# Substitutions in a minibinder against a bacterial DUF1844 protein

The target was a bacterial DUF1844 domain-containing protein.

Target sequence: MAETTEECQDALKQELASVDFSTFVLSLATQALCSLGLAEHPETGKCQIDMNLARQFIDILGMLQTKTSGNLTPDEDRLLSTLLFDLRLKYVDACKARSEQG

Starting binder: SPEERKEFYKSLFEFLKPLLSNFKERKEKADEKYIPIYEILMRKMKKAIKYIEIKLEELEDDDEDEEDDDEPIILPRLSFYIRSFIAIRILMQ

This is the structural model for those sequences.
């Protein structure tokens, strides 16, 4: 087995440890999806359905979009817009599904 | 424990490798506006996979108790990355 150099490992660790906007908002999106019952985490396997919590995460992402307006890279802006659009659609669909059961 | 860490990293690897292949296929068919998002996430996924490969090789060594001062920082970040990948798998089909 070839050993990677310590400098390569350090650079990899630093990149993985950094916080960036895109992965942060995607993590919030996954928590919304998990609360809708649409996502499964590989560590836990289950998501607790909580429509209020799902709405909270979506609202947080919306607040982030407002607060970051004009300060995002084009890729970050497109990601956040896409996430909000898709999440709001999923939320509405989940609301319809629960109403039809009820 | 070292055995629990090995199993954890192995399960992550088995989750991420097929997902990377799925993202490559999705990018090929994706709307042009989503291609940059896939490129960003695939780069992060490849970095995560590389880190996991290194950790698994280290845990196979007899030096199973080797300390990694950065692991307590990196493991929560891997959780964020996994959440990021799950969101895209579900949302941007």
């Amino acid at each position: 087995m070839a050993e990677t150099t310590e400098e390569c490992q350090d650079a990899l660790k630093q990149e993985l440890a950094s916080v960036d906007f895109s992965t942060f908002v995607l993590s919030l999106a996954t928590q919304a999806l998990c609360s809708l019952g649409l996502a499964e985490h590989p560590e836990t396997g289950k998501c607790q359905i909580d429509m209020n919590l799902a709405r909270q995460f979506i609202d947080i992402l919306g607040m982030l979009q407002t607060k970051t307006s004009g300060n995002l890279t084009p890729d970050e802006d497109r990601l956040l817009s896409t996430l909000l659009f898709d999440l709001r659609l999923k939320y509405v669909d989940a609301c319809k599904a629960r109403s039809e059961q009820g | 424990s070292p055995e629990e860490r090995k199993e954890f990293y192995k399960s992550l690897f088995e989750f991420l490798k097929p997902l990377l292949s799925n993202f490559k296929e999705r990018k090929e068919k994706a709307d042009e506006k989503y291609i940059p998002i896939y490129e960003i996430l695939m780069r992060k996924m490849k970095k995560a996979i590389k880190y996991i490969e290194i950790k698994l090789e280290e845990l196979e060594d007899d030096d199973e108790d080797e300390e990694d001062d950065d692991e307590p920082i990196i493991l929560p970040r891997l959780s964020f990355y996994i959440r990021s990948f799950i969101a895209i798998r579900i949302l941007m089909q």

All structures and binding effects described here were computed rather than measured.

## Step 1: I37->D and M92->Y

With I37->D and M92->Y, predicted recognition of the target deteriorated sharply. I37 in helix 2 had rested against target R78 and L79, and M92 in the terminal loop against target T82. The variant could not be placed reliably. A charge beside leucine could be costly, but so could the added ring.

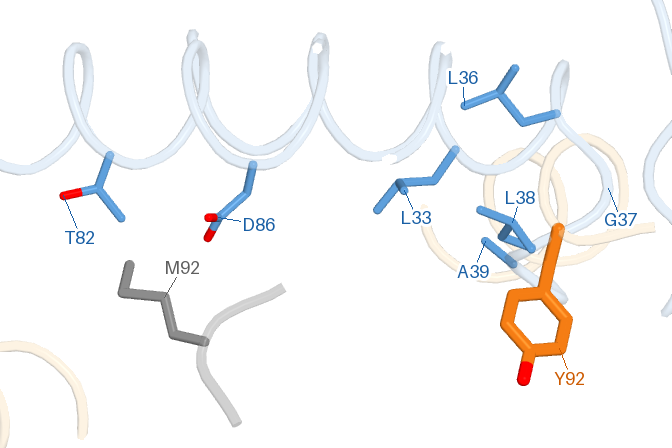
M92->Y, overlaid on the earlier pose near target L33, T82 and D86, with the old side chain gray, the new orange and target residues blue. In every panel, a dashed line is a polar contact in that particular model; the description keeps to bonds found in a majority of the models.

## Step 2: F80->Q and S84->A

F80->Q and S84->A, both in helix 3, made for a better predicted binder, which became the template. Position 80 moved its contact from target S27 to T23. A84 gave up serine's hydrogen bond to the target T23 backbone but still touched T23 and L26. A methyl may suit that partly nonpolar surface, though either substitution could have supplied the gain.

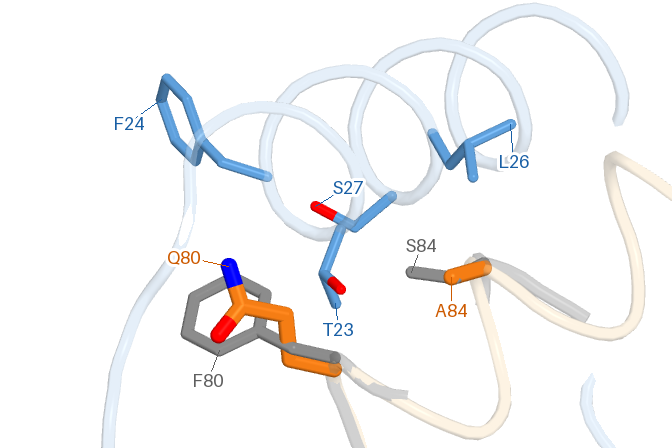
S84->A and F80->Q beside target T23, L26 and S27.

## Step 3: A87->M

Once A87->M was made, the modelled interaction was undermined. Alanine had touched target L26 and hydrogen-bonded through its backbone to T30. Methionine reached target T30, L33 and A39, but that bond disappeared and the binder shifted, suggesting too little room for a long side chain.

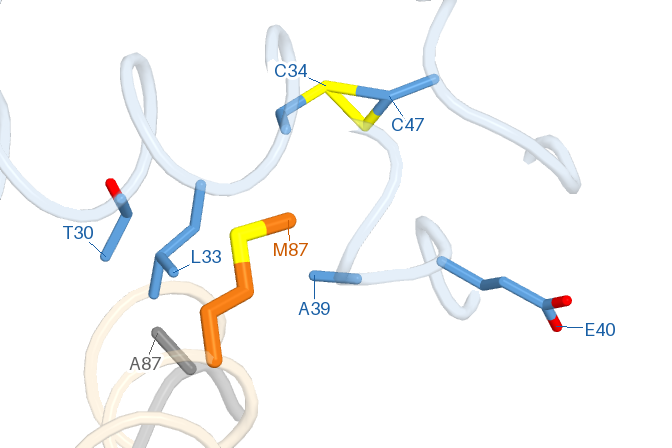
A87->M near target T30, L33 and A39, with the old binder overlaid on the new pose.

## Step 4: K50->I and L91->E

Versus the template, the K50->I, L91->E variant was probably a far weaker binder, and it found no dependable pose. K50 had lain against target L12, and L91 against target L33 and K90. Burying a carboxylate at that greasy site is a plausible cause, although it was not tested separately.

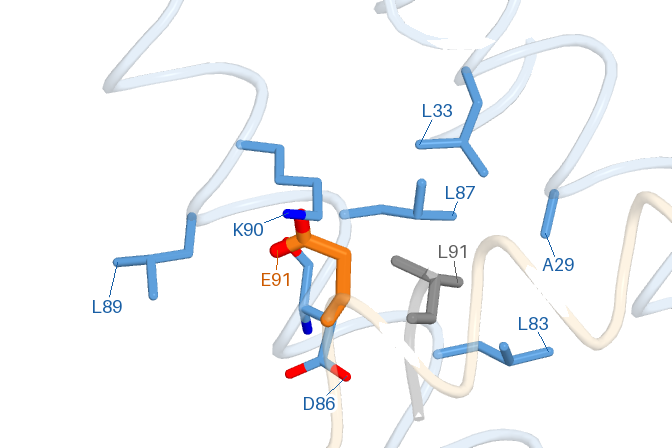
L91->E, overlaid on the earlier pose near target L33, L87 and K90.

## Step 5: I82->P

With I82->P, computed recognition fell steeply, leaving no credible complex. Isoleucine had leaned on target P42. Proline lacks the amide hydrogen needed within a helix, so it may have distorted helix 3 as well as changing that contact.

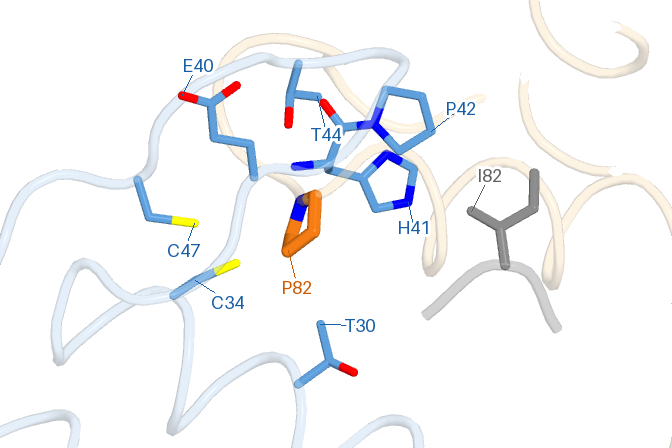
I82->P, overlaid on the earlier pose near target H41 and P42.

## Step 6: K44->F

K44->F made for a much worse predicted binder, whose placement was uncertain. The helix 2 lysine had formed a salt bridge with target D20. Phenylalanine cannot pair with a carboxylate, so the lost charge likely mattered.

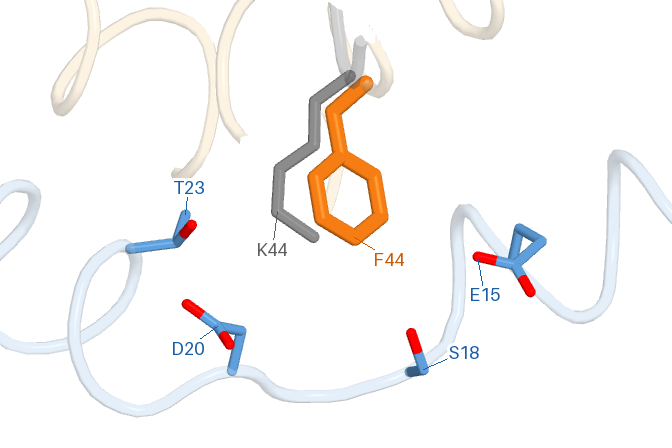
K44->F near target E15, D20 and T23.

## Step 7: F15->Y and M92->I

Once F15->Y and M92->I were made, the modelled interaction strengthened, and both were carried forward. Y15 in helix 1 did not hold phenylalanine's contact with target P42, while I92 just grazed target T82, where methionine no longer had a stable partner. These contacts hardly explain the gain. Elsewhere, binder K47 regained a salt bridge to target E15, and binder S79 hydrogen-bonded to target E43.

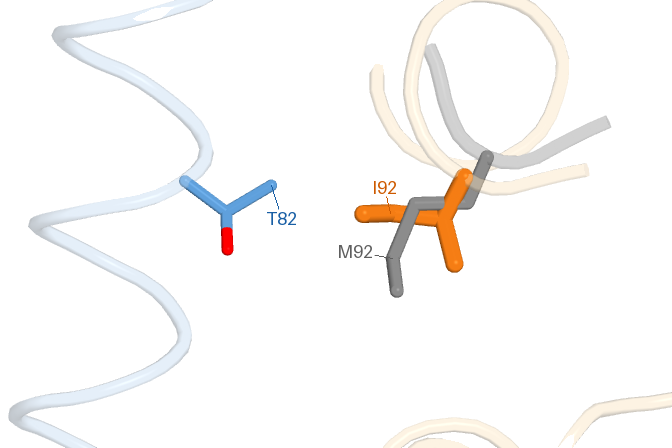
M92->I beside target T82.

## Step 8: I86->M

Versus the template, I86->M was probably the weaker binder. Methionine kept isoleucine's contacts with target T30 and P42 and added E40, while the distant salt bridge from binder D70 to target K13 lapsed. Perhaps the branched, less flexible isoleucine fitted better.

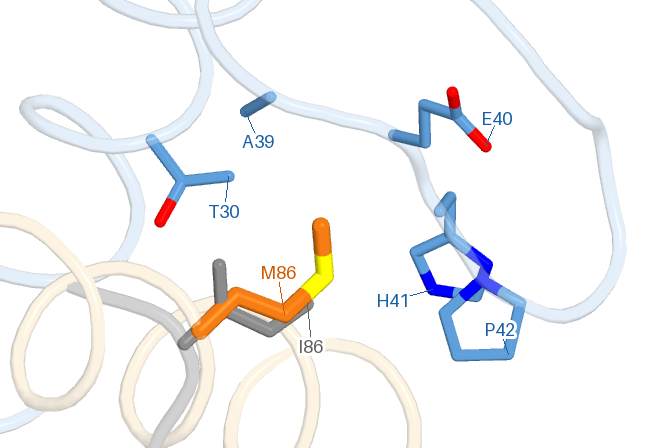
I86->M beside target T30, E40 and P42.

## Step 9: A87->V and I88->L

With A87->V and I88->L, predicted recognition deteriorated greatly. Both original residues had touched target L26, and neither replacement did. Valine met target A29, T30 and L33 but lost the backbone hydrogen bond, while L88 had no consistent partner. This echoed the crowding suspected in step 3, though L88 may share the blame.

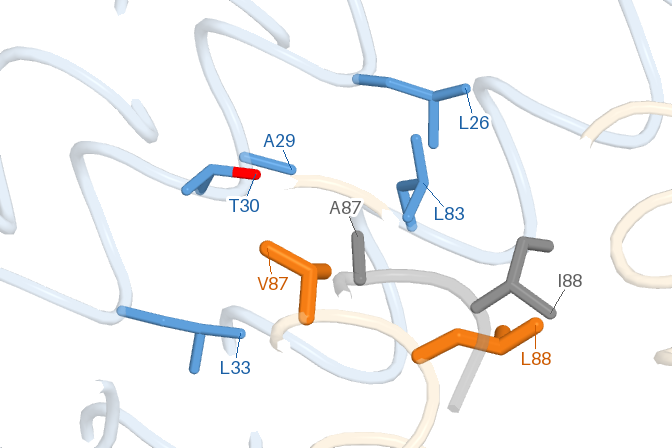
A87->V and I88->L near target L26, T30 and L33.

## Step 10: I82->M and L91->Q

I82->M and L91->Q made for a far worse computed binder. Position 82 still touched target P42. Q91 kept target L33 and L83 and hydrogen-bonded to D86, but let go of L87 and K90. The new bond may not have repaid the cost of placing an amide among leucines, although methionine's share is unknown.

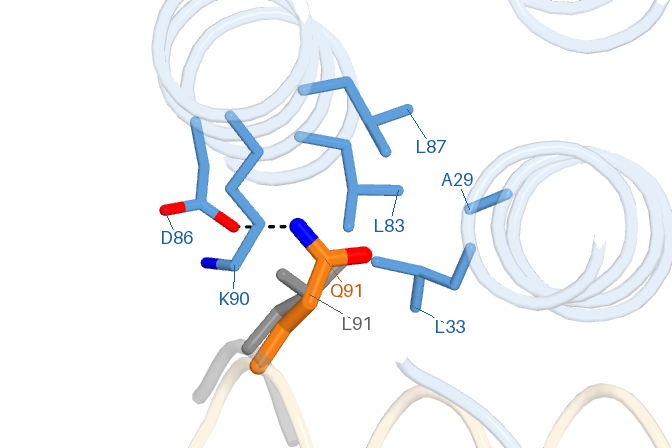
L91->Q among target L33, L83, D86 and L87.

## Step 11: L41->F and A84->L

Once L41->F and A84->L were made, the predicted interaction was severely undermined. F41 in helix 2 kept target L26 and added L79, while L84 kept target T23 and L26 and added S27. With both enlarged side chains meeting the same leucine, the extra contacts may have reflected crowding.

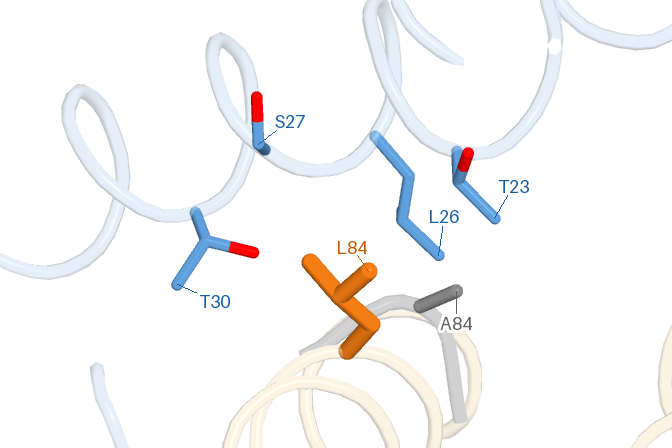
A84->L against target T23, L26 and S27.

## Step 12: Q80->S and I90->F

Versus the template, the Q80->S, I90->F variant was probably much weaker. Serine only brushed target T23 and S27, where glutamine had sat against T23. F90 met the same target L33 and A39 as isoleucine. Such modest contact changes do not account for so large a loss.

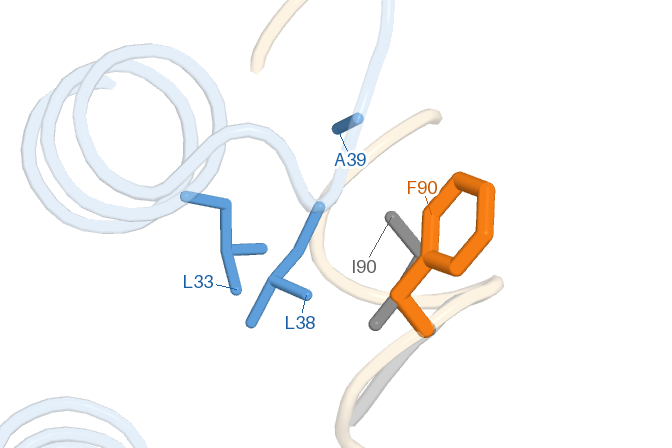
I90->F beside target L33, L38 and A39.

## Step 13: I54->V and I88->R

With I54->V and I88->R, computed recognition collapsed, and no pose could be trusted. I54 had touched target Q9, and I88 target L26. Trimming a methyl seems milder than pushing a long, charged side chain toward leucine, so arginine was the likelier culprit.

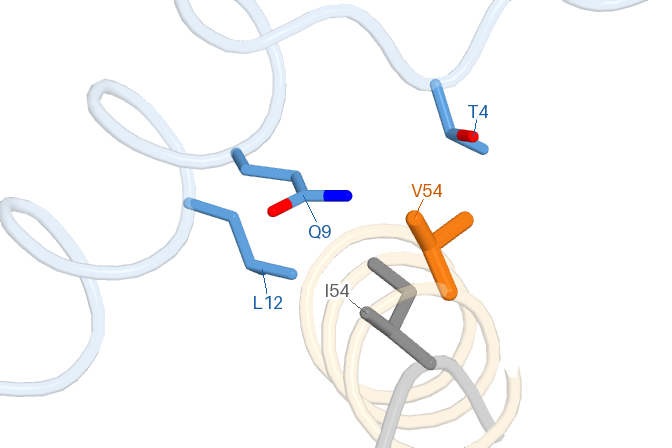
I54->V, overlaid on the earlier pose near target T4, Q9 and L12.

## Step 14: Y34->W and L91->I

Y34->W and L91->I made for a better predicted binder and a new template. In helix 2, tyrosine had scarcely reached target T82, whereas tryptophan spread across R78, L79 and T82. I91 retained target L33, L83 and L87, exchanging K90 for D86. The broader ring and the preserved nonpolar packing both looked favorable, but their effects were not separated.

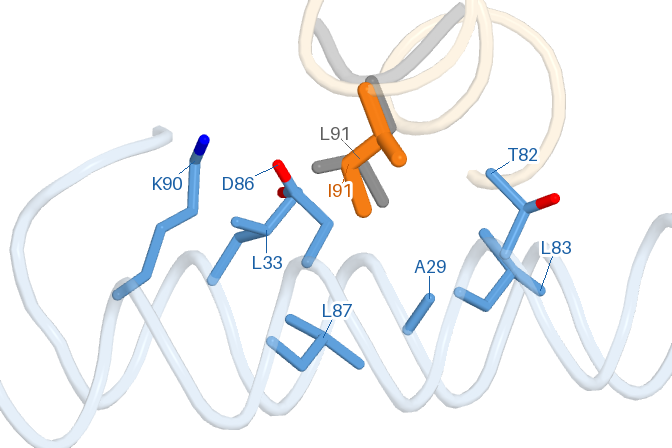
L91->I among target L33, L83, D86 and L87.

## Step 15: L41->F

Once L41->F was made on its own, the modelled interaction strengthened, and the substitution was kept. Leucine had by then touched only target T23; the ring covered S22, T23 and L26, probably filling the space better. This pointed to A84->L, alone or combined with F41, as the trouble in step 11, though the template had since changed.

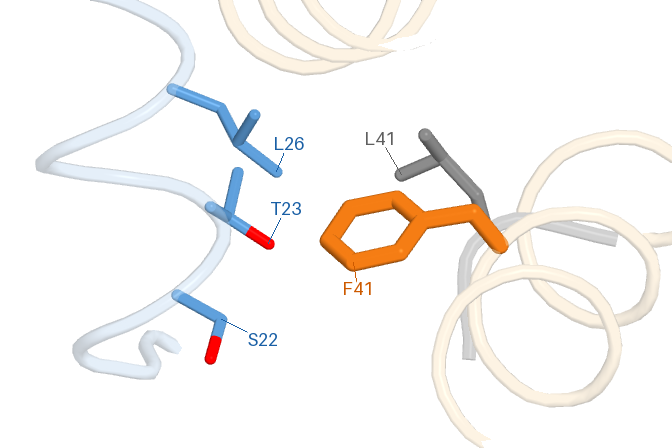
L41->F against target S22, T23 and L26.

## Step 16: R77->H

Versus the template, R77->H was probably an equally good binder, and it was not adopted. Arginine in helix 3 had hydrogen-bonded to the backbone of target A17 and S18 and touched V19. Histidine kept the bond to A17 and lay against L16 and A17, apparently a fair exchange.

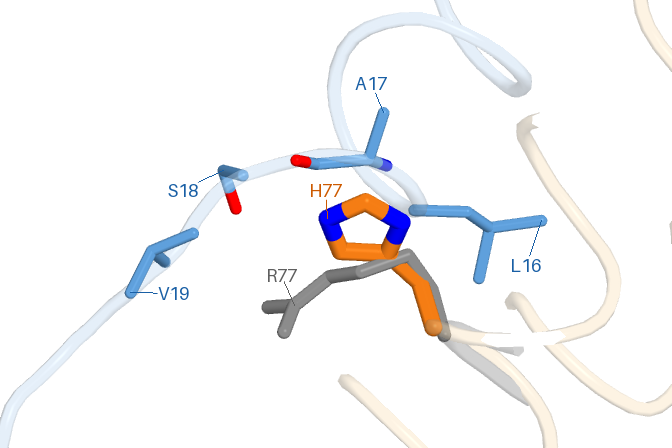
R77->H near target L16, A17, S18 and V19.

## Step 17: A48->I and E58->K

With A48->I and E58->K in helix 2, predicted recognition continued essentially unaltered, so the template stood. Position 48 still only skimmed target L16. Lysine hydrogen-bonded to target Q9 as glutamate had, which makes sense because a neutral amide can partner either charge.

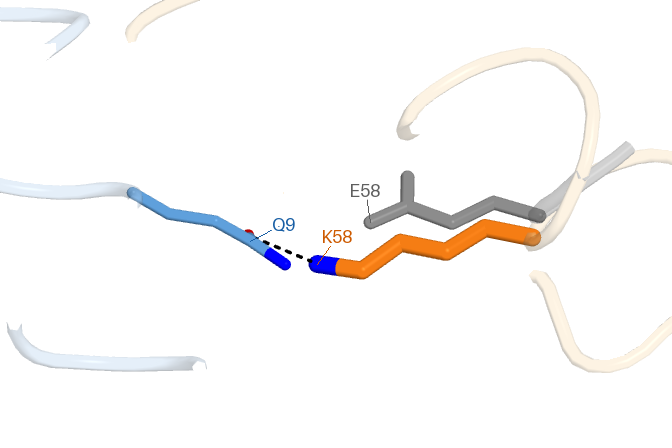
E58->K beside target Q9.

## The best design

The step 15 design was best overall, predicted to bind far better than the start. It carried F15->Y, Y34->W, L41->F, F80->Q, S84->A, L91->I and M92->I. In its confidently modelled interface, binder Y15 did touch target P42.

Final binder: SPEERKEFYKSLFEYLKPLLSNFKERKEKADEKWIPIYEIFMRKMKKAIKYIEIKLEELEDDDEDEEDDDEPIILPRLSQYIRAFIAIRIIIQ

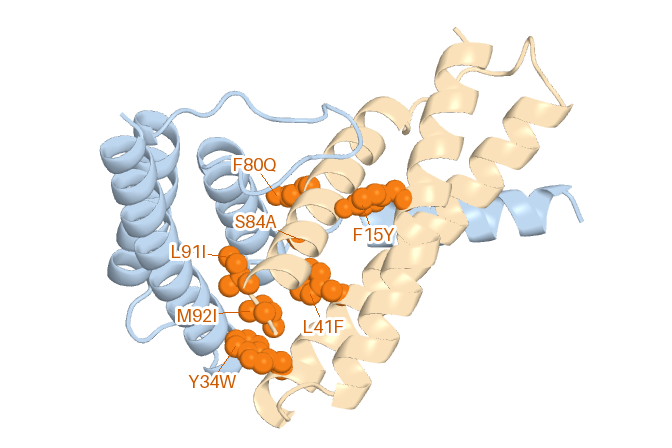
The final complex, with the target pale blue, the binder pale orange and side chains that differ from the start as orange spheres.

## What this target wants

The predictions favored a largely nonpolar helix 3 face against target T23, L26, T30 and L33. Binder positions 84 and 87 did best as alanine. Isoleucines at 82, 86, 88 and 90 supplied the surrounding packing, and position 91 suited leucine or isoleucine against target L33, L83 and L87. On helix 2, the models favored phenylalanine at 41 and, in a paired substitution, tryptophan at 34 over target R78, L79 and T82.

Polar contacts completed the interface, with binder K44 paired to target D20, K47 to target E15, and D68 and D70 to target K13. Binder positions 48, 58 and 77 tolerated the replacements tried.

The predictions argued against proline at 82, methionine at 86, added bulk at 87 and phenylalanine in place of K44. Less certainly, since the substitutions came in pairs, they also disfavored leucine at 84 and charged or polar side chains at 37, 88 and 91.